# Shaping a minibinder against an Erysipelotrichales protein

A helical tyrosine, offering both a ring to pack against and a hydroxyl for hydrogen bonding, marked the site on this target, a phosphoribosyltransferase domain-containing protein from Erysipelotrichales. Beside it lay a cluster of leucines and a second helical patch.

Target sequence, possibly one domain of the protein: MYSYHQRPQQNECLICHTPLLQQISLAHLLYTLPLCQKCLSQFHIIDIQTTFHHHPLRILYEYDDFFKSLLYQYKGLYDYALKDAFLCSYQSCFHIQYQDYIIAVAPSSFQENEKRGFAPMESIAYSFSSHVFTGLYKKEMYKQSDLSFAERKRVKDKIGIQNETVLKGKKVLIFDDVITSSSTLTTCLSLIEKCHPQKIELLVLSTKSFMTL

The starting design was a 66-residue minibinder that met the site with three helices and a loop.

Starting sequence: MKTKAEQAAEEQARPLLEALQEMGLSEDEKREIMDELDRELRQLPNPDFNRPVYRFIRRGLFGERR

Structure prediction before any mutation:
């Protein structure tokens, strides 16, 4: 049975647009994959399972030229359809694995989301969960000439949280695309810990640095 | 007792297994299908999930009962 609006039973690979109906494979029957085998094979899977401040952290892909280019096409060129390209066979697994979790997406810029027309991480999270928390937010940037050095540093690093009482006693998955430094993730984790969830795990698509290599 | 991950793998794999069971496959055909499935799954992300999926289909296709 198809979903009520599965008009986009995907006929072409989301990345290269090669027709998918001509590539009948067991994996496509199993997972309903939206990518051709060539594009699937370009993801360099590292699937590192480690810890971040004593919480489980899972990192899926190497940050190589392919992944960097794909992420830019999604976020920088506003290709909304690519929301379904990043998880592939993980999507079905995560739907069941995290069915009793709240997916807390990393903070995004309201201004950039308005320009883009969608919230990138929120859109990916909805591919595997209906329980998405978007209360983490970035304070908007001010002109730096209007702020002291200390204020610029605080504003640059300020991440807020709102509506956070929904997280108390819940299992929470913090979800982000790329770790560029630990400061954003540490701040998000600290804010969520103060809400006293039952459990915290972290999932990121990639990282620019391998902290344990 | 099944983990959530094992349960999820079985739920994901069940439609394919049921379709294969309806095909009246010979033992040689079953073996060929399982070899091809193994090859395809090795090219996908999420190997920890794909292995239980493979195992569930193999058990059901070859009728492994106690």
């Amino acid at each position: 049975m198809y979903s009520y609006h599965q008009r986009p039973q995907q006929n072409e690979c989301l990345i290269c647009h090669t027709p998918l109906l001509q590539q009948i494979s067991l994996a496509h029957l199993l997972y309903t994959l939206p990518l051709c085998q060539k594009c699937l094979s370009q993801f360099h899977i590292i699937d590192i399972q480690t810890t971040f401040h004593h919480h489980p952290l899972r990192i899926l892909y190497e940050y190589d030229d392919f992944f960097k280019s794909l992420l830019y096409q999604y976020k920088g060129l506003y290709d909304y359809a690519l929301k379904d390209a990043f998880l592939c066979s993980y999507q079905s697994c995560f739907h069941i694995q995290y069915q009793d979790y709240i997916i807390a997406v990393a903070p995004s810029s309201f201004q950039e989301n308005e320009k883009r027309g969608f919230a990138p991480m929120e859109s990916i999270a909805y591919s595997f969960s209906s329980h998405v928390f978007t209360g983490l937010y970035k304070k908007e940037m001010y002109k730096q000439s209007d702020l002291s050095f200390a204020e610029r540093k605080r504003v640059k690093d300020k991440i807020g949280i709102q509506n956070e009482t929904v997280l108390k006693g819940k299992k929470v998955l913090i979800f982000d695309d790329v770790i560029t430094s630990s400061s954003t993730l540490t701040t998000c984790l600290s804010l969520i810990e103060k809400c006293h969830p039952q459990k915290i795990e972290l999932l990121v698509l990639s990282t620019k640095s391998f902290m344990t290599l | 007792m099944k983990t959530k991950a094992e349960q999820a793998a079985e739920e994901q794999a069940r439609p394919l297994l049921e379709a294969l069971q309806e095909m009246g496959l010979s033992e040689d055909e079953k073996r060929e299908i399982m070899d091809e499935l193994d090859r395809e799954l090795r090219q996908l992300p999420n190997p920890d999930f794909n292995r239980p999926v493979y195992r569930f289909i193999r058990r059901g296709l070859f009728g492994e009962r106690r």

Every structure and effect on binding here is a computed estimate, plausible at best and never measured. Each mutant was made from the best design so far, called the baseline, and its mutations were carried forward only if it became the new baseline.

## 1. Ile33Phe and Phe49Tyr

Together, Ile33Phe and Phe49Tyr gave a far poorer predicted binder. Binder Ile33, in helix 2, had only grazed target Leu26, while binder Phe49, in helix 3, had rested against target Tyr31 and Cys93. The mutant could not be placed reliably, so neither the added bulk nor the new hydroxyl could be singled out.

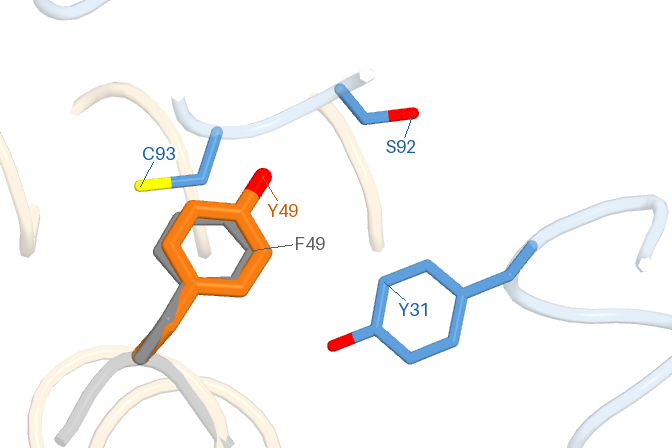
Phe49Tyr laid onto the earlier pose near target Tyr31, Ser92 and Cys93, with the old side chain gray, the new one orange and target residues blue. The close-ups each come from a single predicted structure, whose polar contacts are dashed; the text follows the consensus of the predictions, so the two can differ.

## 2. Ala8Tyr

Ala8Tyr was predicted to boost binding and became the baseline. The alanine in helix 1 had reached only target Ile96, whereas the tyrosine also covered target Tyr4, Ser92 and His95. Elsewhere, binder Ile33 settled against target Leu26, and binder Phe49 against target Ile96. The broad ring probably buried surface that a methyl group had left exposed.

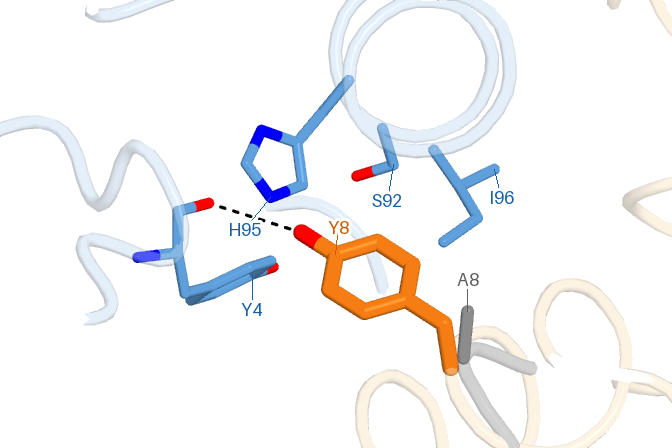
Ala8Tyr beside target Tyr4, Ser92, His95 and Ile96, with the old binder laid onto the new pose.

## 3. Glu11Arg

Glu11Arg, a charge reversal in helix 1, was predicted to be deleterious. Neither side chain made lasting contact with the target, although target Leu26 exchanged binder Ile33 for binder Leu16 as a packing partner. The contacts did not clearly explain the result.

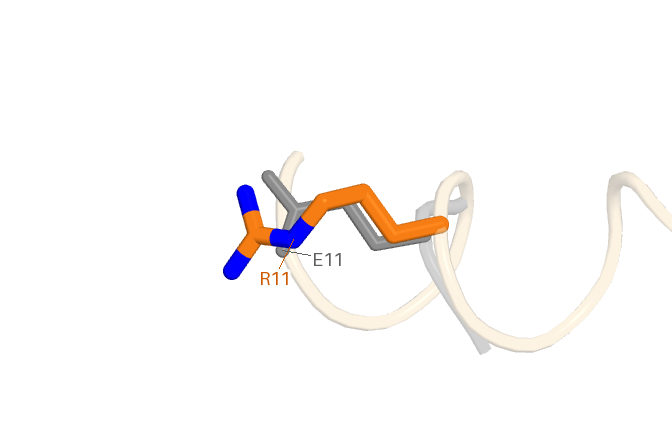
Glu11Arg, with no target residue near enough to be drawn.

## 4. Gln12Val and Pro52Leu

Gln12Val with Pro52Leu brought a predicted gain, and both were kept. In helix 1, binder Gln12 had hydrogen-bonded to target Ser92 and the backbone of target Leu30. Valine gave up those bonds but still leaned on target Tyr31, suggesting that they were dispensable. Binder position 52, in helix 3, had no stable target contact before or after. Leucine may have suited that helix better than proline, but neither mutation was tested alone.

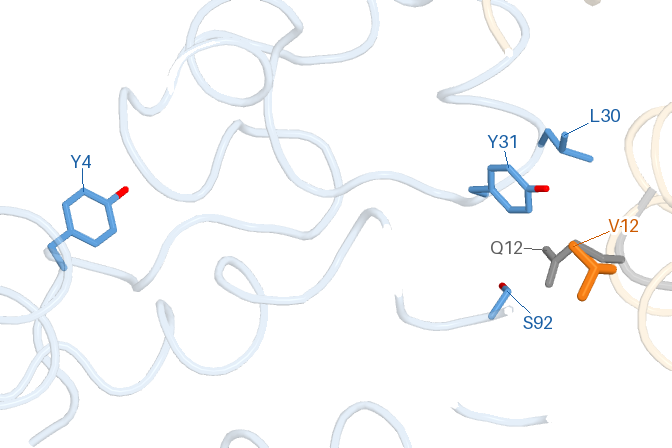
Gln12Val among target Tyr4, Leu30, Tyr31 and Ser92.

## 5. Asn46Glu

Asn46Glu caused a large predicted loss. The binder's loop asparagine had hydrogen-bonded to the backbone of target Ser89. Glutamate kept the packing against target Tyr90 and Cys93 and formed a salt bridge with target Arg58, but lost the backbone bond and approached the negative charge of target Asp47. Those costs probably outweighed the salt bridge.

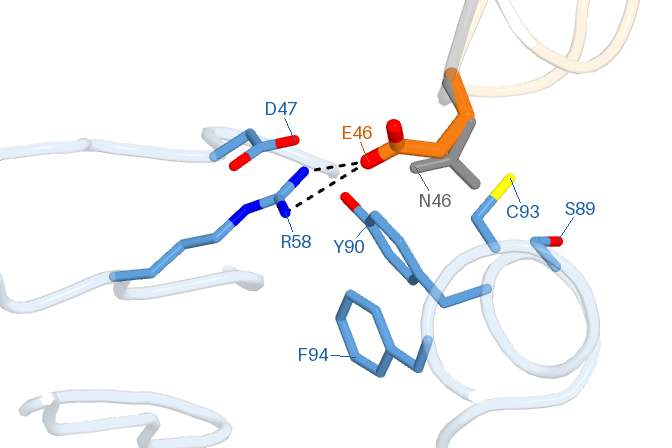
Asn46Glu near target Asp47, Arg58, Ser89, Tyr90 and Cys93.

## 6. Tyr8Ala and Pro45Gly

Tyr8Ala and Pro45Gly were jointly predicted to diminish binding. Alanine lost the ring's contacts with target Ser92 and His95. In the loop, glycine traded proline's packing against target Ile45, Ser89 and Tyr90 for a backbone hydrogen bond to Ser89, and neighboring contacts rearranged. Undoing Ala8Tyr probably hurt, and a more flexible loop may have added to the cost.

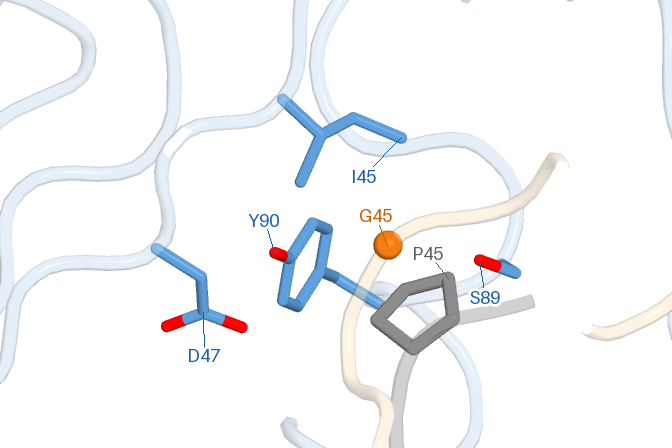
Pro45Gly beside target Ile45, Asp47, Ser89 and Tyr90.

## 7. Leu37His and Glu40Tyr

The helix 2 pair Leu37His and Glu40Tyr was predicted to be strongly deleterious. Both original residues had pressed against target Leu26, and binder Glu40 had hydrogen-bonded to the backbone of target Leu26 and Ala27. No trustworthy complex emerged. A carboxylate suits the exposed amides at the start of a helix, so losing it was one plausible cause, and placing polar histidine against leucine was another.

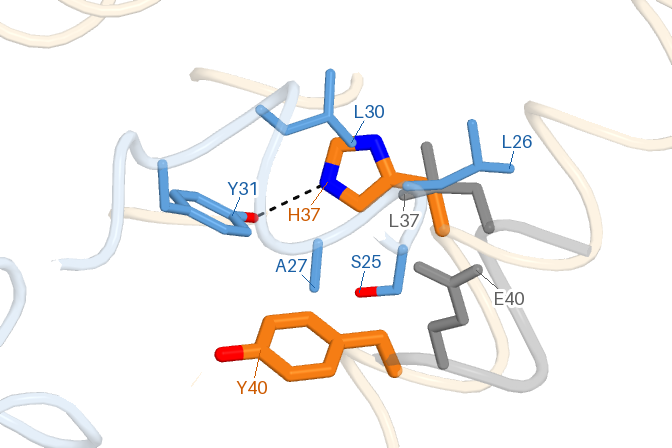
Glu40Tyr and Leu37His near target Ser25, Leu26, Ala27, Leu30 and Tyr31.

## 8. Gln43Asp

With Gln43Asp, the design became a much poorer predicted binder. The helix 2 glutamine had merely brushed target Gln37, and aspartate made similarly faint contact with target Gln37, Leu40 and Ser41. Farther away, binder Tyr8 left target Ser92 and His95 for target Gln97. Aspartate is a weak helix former and may have shifted the binder's seating, since the local contacts explained little.

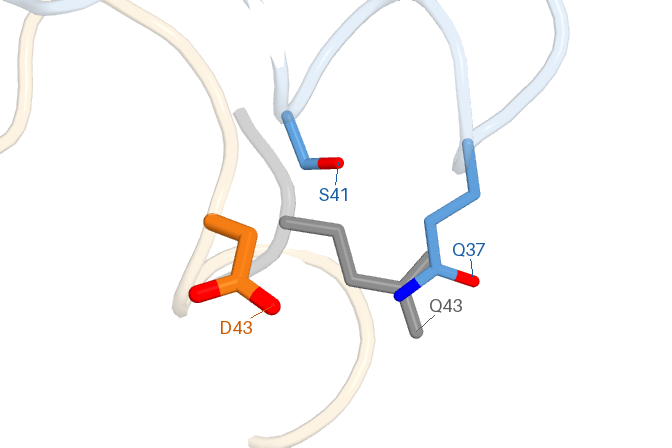
Gln43Asp near target Gln37 and Ser41, with the old binder laid onto the new pose.

## 9. Glu11Arg and Val53Thr

Combining Glu11Arg with Val53Thr produced a better predicted binder and a new baseline. In helix 3, threonine preserved valine's contact with target Leu30 while adding packing and a hydrogen bond to target Tyr31. Binder Asn50 also gained packing against that ring. Binder Arg11 still had no steady partner and had been unfavorable alone on an earlier baseline, so threonine, with valine's shape plus a hydroxyl, was the likelier contributor.

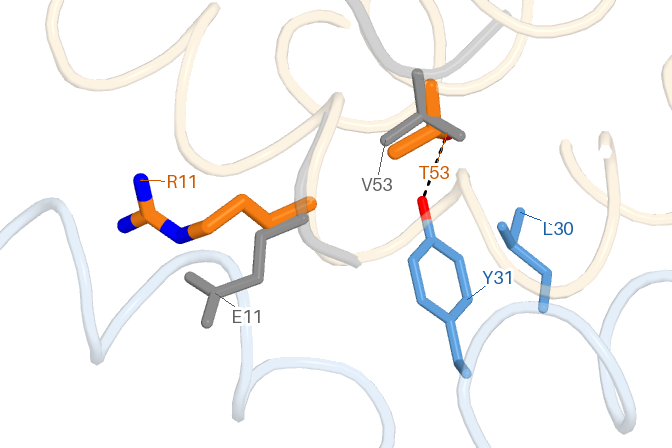
Val53Thr and Glu11Arg, shown with target Leu30 and Tyr31.

## 10. Thr53Leu and Ile57Phe

Thr53Leu and Ile57Phe, both in helix 3, were predicted to diminish binding sharply. Leucine could not supply threonine's hydrogen bond to target Tyr31, and phenylalanine enlarged a residue that had only skimmed target Leu30. Crowding was possible, but the mutant's placement was too uncertain to show it.

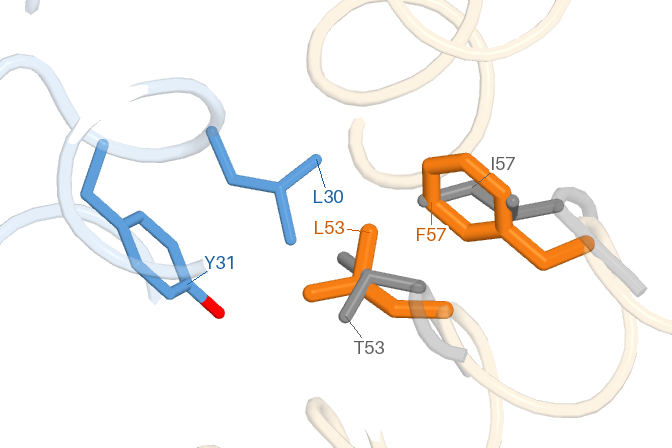
Thr53Leu and Ile57Phe beside target Leu30 and Tyr31.

## 11. Leu37Lys and Asn50Asp

Leu37Lys plus Asn50Asp led to a steep predicted loss. Binder Leu37 had lain against target Leu26, and binder Asn50 had packed against and hydrogen-bonded to target Tyr31. No dependable binding geometry remained. Each mutation put a charge near a largely nonpolar patch, where shedding water would probably be costly.

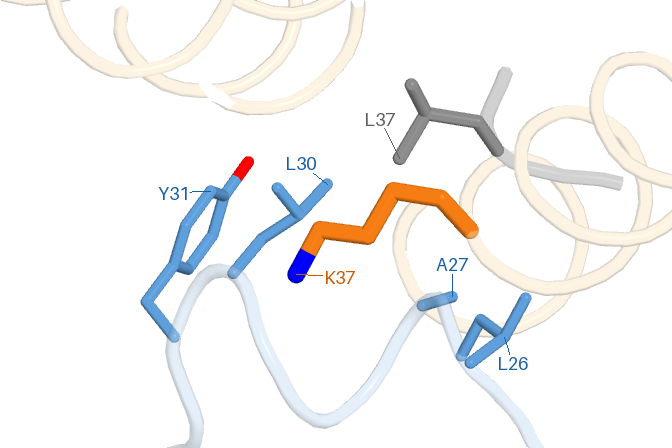
Leu37Lys near target Leu26, Ala27, Leu30 and Tyr31.

## 12. Leu16Trp and Ile57Met

The mutant carrying Leu16Trp and Ile57Met was a far poorer predicted binder. In helix 1, tryptophan met target Leu29 and Leu30 as leucine had, gaining no partners. Methionine lost isoleucine's light touch on target Leu30, and binder Thr53 also lost its packing there. The bulky indole may have held helix 3 away, although the two effects were not separated.

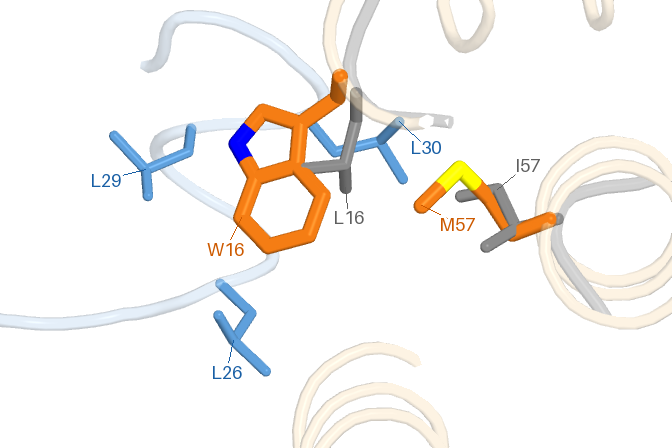
Leu16Trp and Ile57Met near target Leu26, Leu29 and Leu30.

## 13. Asn46Val and Thr53Ser

Asn46Val with Thr53Ser gave a predicted loss. Valine stayed against target Tyr90 and Cys93 but could not bond to the backbone of target Ser89. Serine retained the hydrogen bond to target Tyr31 but no longer packed against it. Either omission could have mattered, and a new hydrogen bond between binder Gln43 and target Gln37 apparently did not compensate.

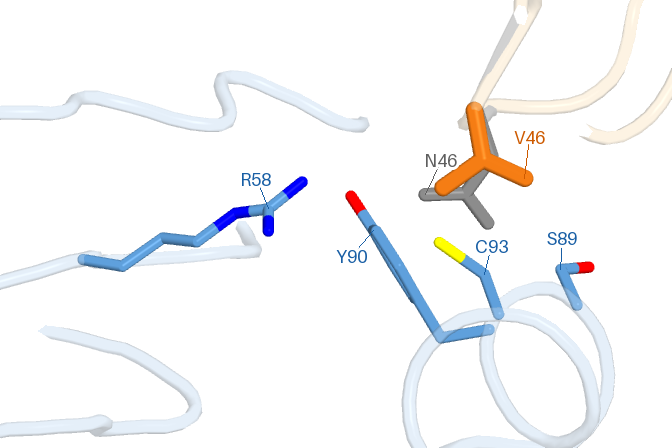
Asn46Val among target Arg58, Ser89, Tyr90 and Cys93.

## 14. Pro45Phe and Phe49Met

Pro45Phe and Phe49Met were predicted to be highly deleterious together. The new loop phenylalanine abandoned target Ile45 and Tyr90 for target Ala27, Tyr31, Leu33 and Leu40, while binder Asn46 lost its bond to target Ser89. Methionine kept target Ser92 and Cys93 but missed target Tyr31 and Ile96. The loop's new contacts seemed to come at the expense of established ones.

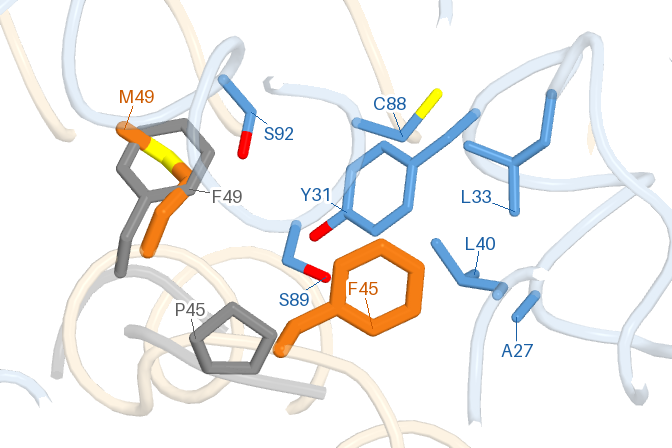
Pro45Phe and Phe49Met near target Ala27, Tyr31, Leu33, Leu40, Ser89 and Ser92.

## 15. Phe49Met

On its own, Phe49Met was predicted to diminish binding greatly. Phenylalanine had spanned target Tyr31, Ser92, Cys93 and Ile96, linking the two helical patches. Methionine lost target Cys93, and binder Asn50 stopped packing against target Tyr31. A flat, rigid ring probably filled this space better than a flexible chain.

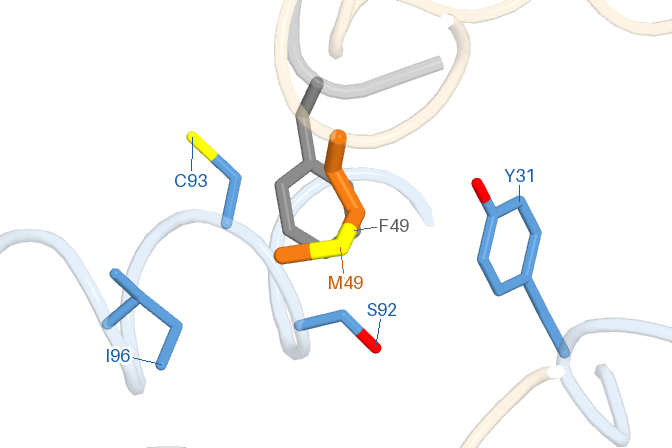
Phe49Met among target Tyr31, Ser92, Cys93 and Ile96.

## 16. Ala5Ser and Tyr8Arg

In helix 1, Ala5Ser and Tyr8Arg yielded a much poorer predicted binder. Serine, like alanine, scarcely reached target Ile96. Arginine retained tyrosine's contact with that isoleucine but lost target Ser92 and His95, as Tyr8Ala had. This suggested that length could not replace an aromatic face, though serine might also have weakened the helix.

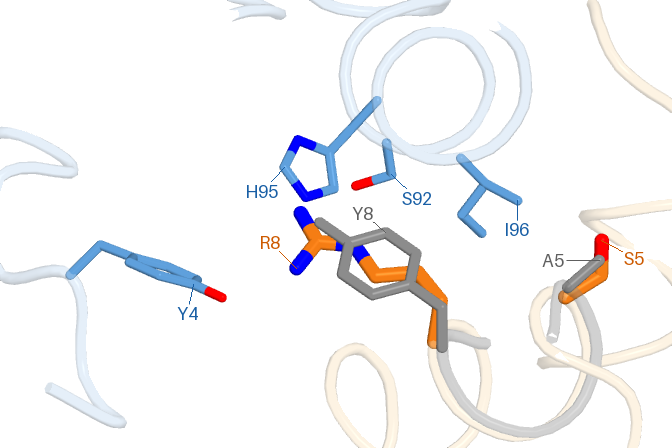
Tyr8Arg and Ala5Ser beside target Tyr4, Ser92, His95 and Ile96.

## 17. Ala5Leu and Asn46Leu

Pairing Ala5Leu with Asn46Leu resulted in a large predicted loss. Binder Leu5 gained packing against target Ile96 while binder Phe49 lost it. Binder Leu46 remained against target Tyr90 and Cys93, without the bond to target Ser89. Leucine approximates asparagine's size, so the missing amide was a reasonable suspect.

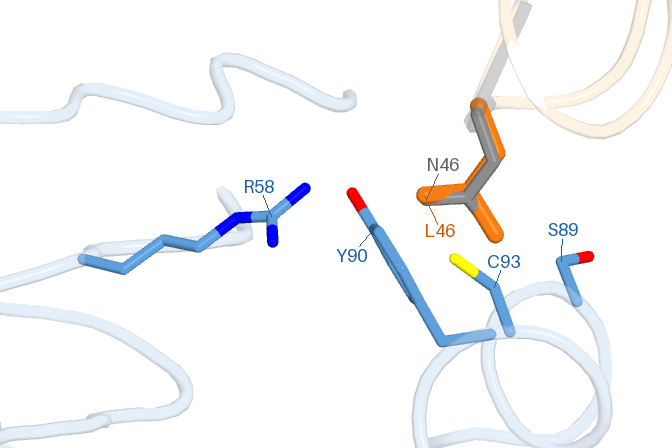
Asn46Leu near target Arg58, Ser89, Tyr90 and Cys93.

## 18. Lys4Asn and Asn46Met

Lys4Asn with Asn46Met was predicted to be deleterious. Binder position 4, in helix 1, stayed at the fringe of target Ile96 and Gln99. Methionine preserved packing against target Tyr90 and Cys93, but binder Phe49 slipped off target Ile96. The bond to target Ser89 disappeared, as with every replacement of binder Asn46, hinting at a shared cause.

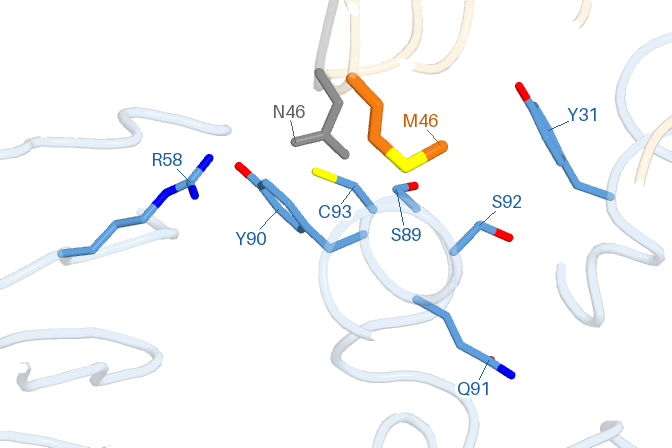
Asn46Met among target Tyr31, Arg58, Ser89, Tyr90 and Cys93.

## The final design

The best design was mutant 9, a far better predicted binder than the start, with a confidently modelled interface. It carried Ala8Tyr, Glu11Arg, Gln12Val, Pro52Leu and Val53Thr.

Final sequence: MKTKAEQYAERVARPLLEALQEMGLSEDEKREIMDELDRELRQLPNPDFNRLTYRFIRRGLFGERR

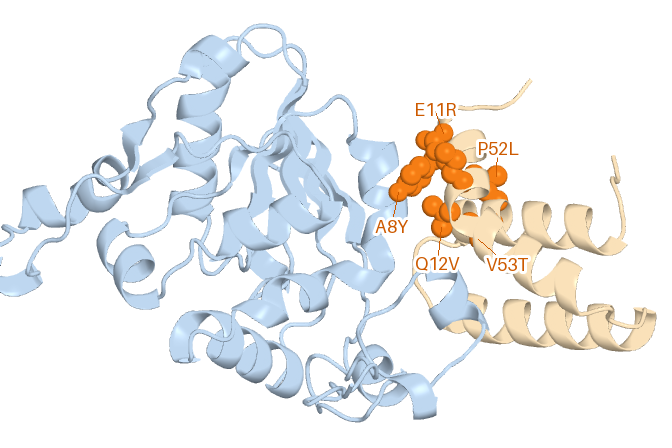
The final complex, with the target pale blue, the binder pale orange and side chains that differ from the start as orange spheres.

## What this target wants from a binder

The predictions favored enclosing target Tyr31 with nonpolar binder residues (Val12, Leu41, Leu44 and Phe49) while binder Asn50 and Thr53 supplied hydrogen bonds. Aromatic rings at binder positions 8 and 49 suited the target helix from Ser92 to Ile96. The preferred binder loop kept Pro45 for packing and Asn46 for its bond to the target backbone. Around the target's leucines, the best design retained binder Leu16 and Leu37, with binder Glu40 bonding to the start of that target helix, although these were only ever changed in pairs.

The predictions disfavored new acidic residues at binder positions 43 and 46, and the loss of either aromatic ring. Paired mutations also argued against adding charge or bulk around target Leu26, Leu30 and Tyr31. New contacts tended to be favored when they left the surrounding packing and the loop's hydrogen bond in place.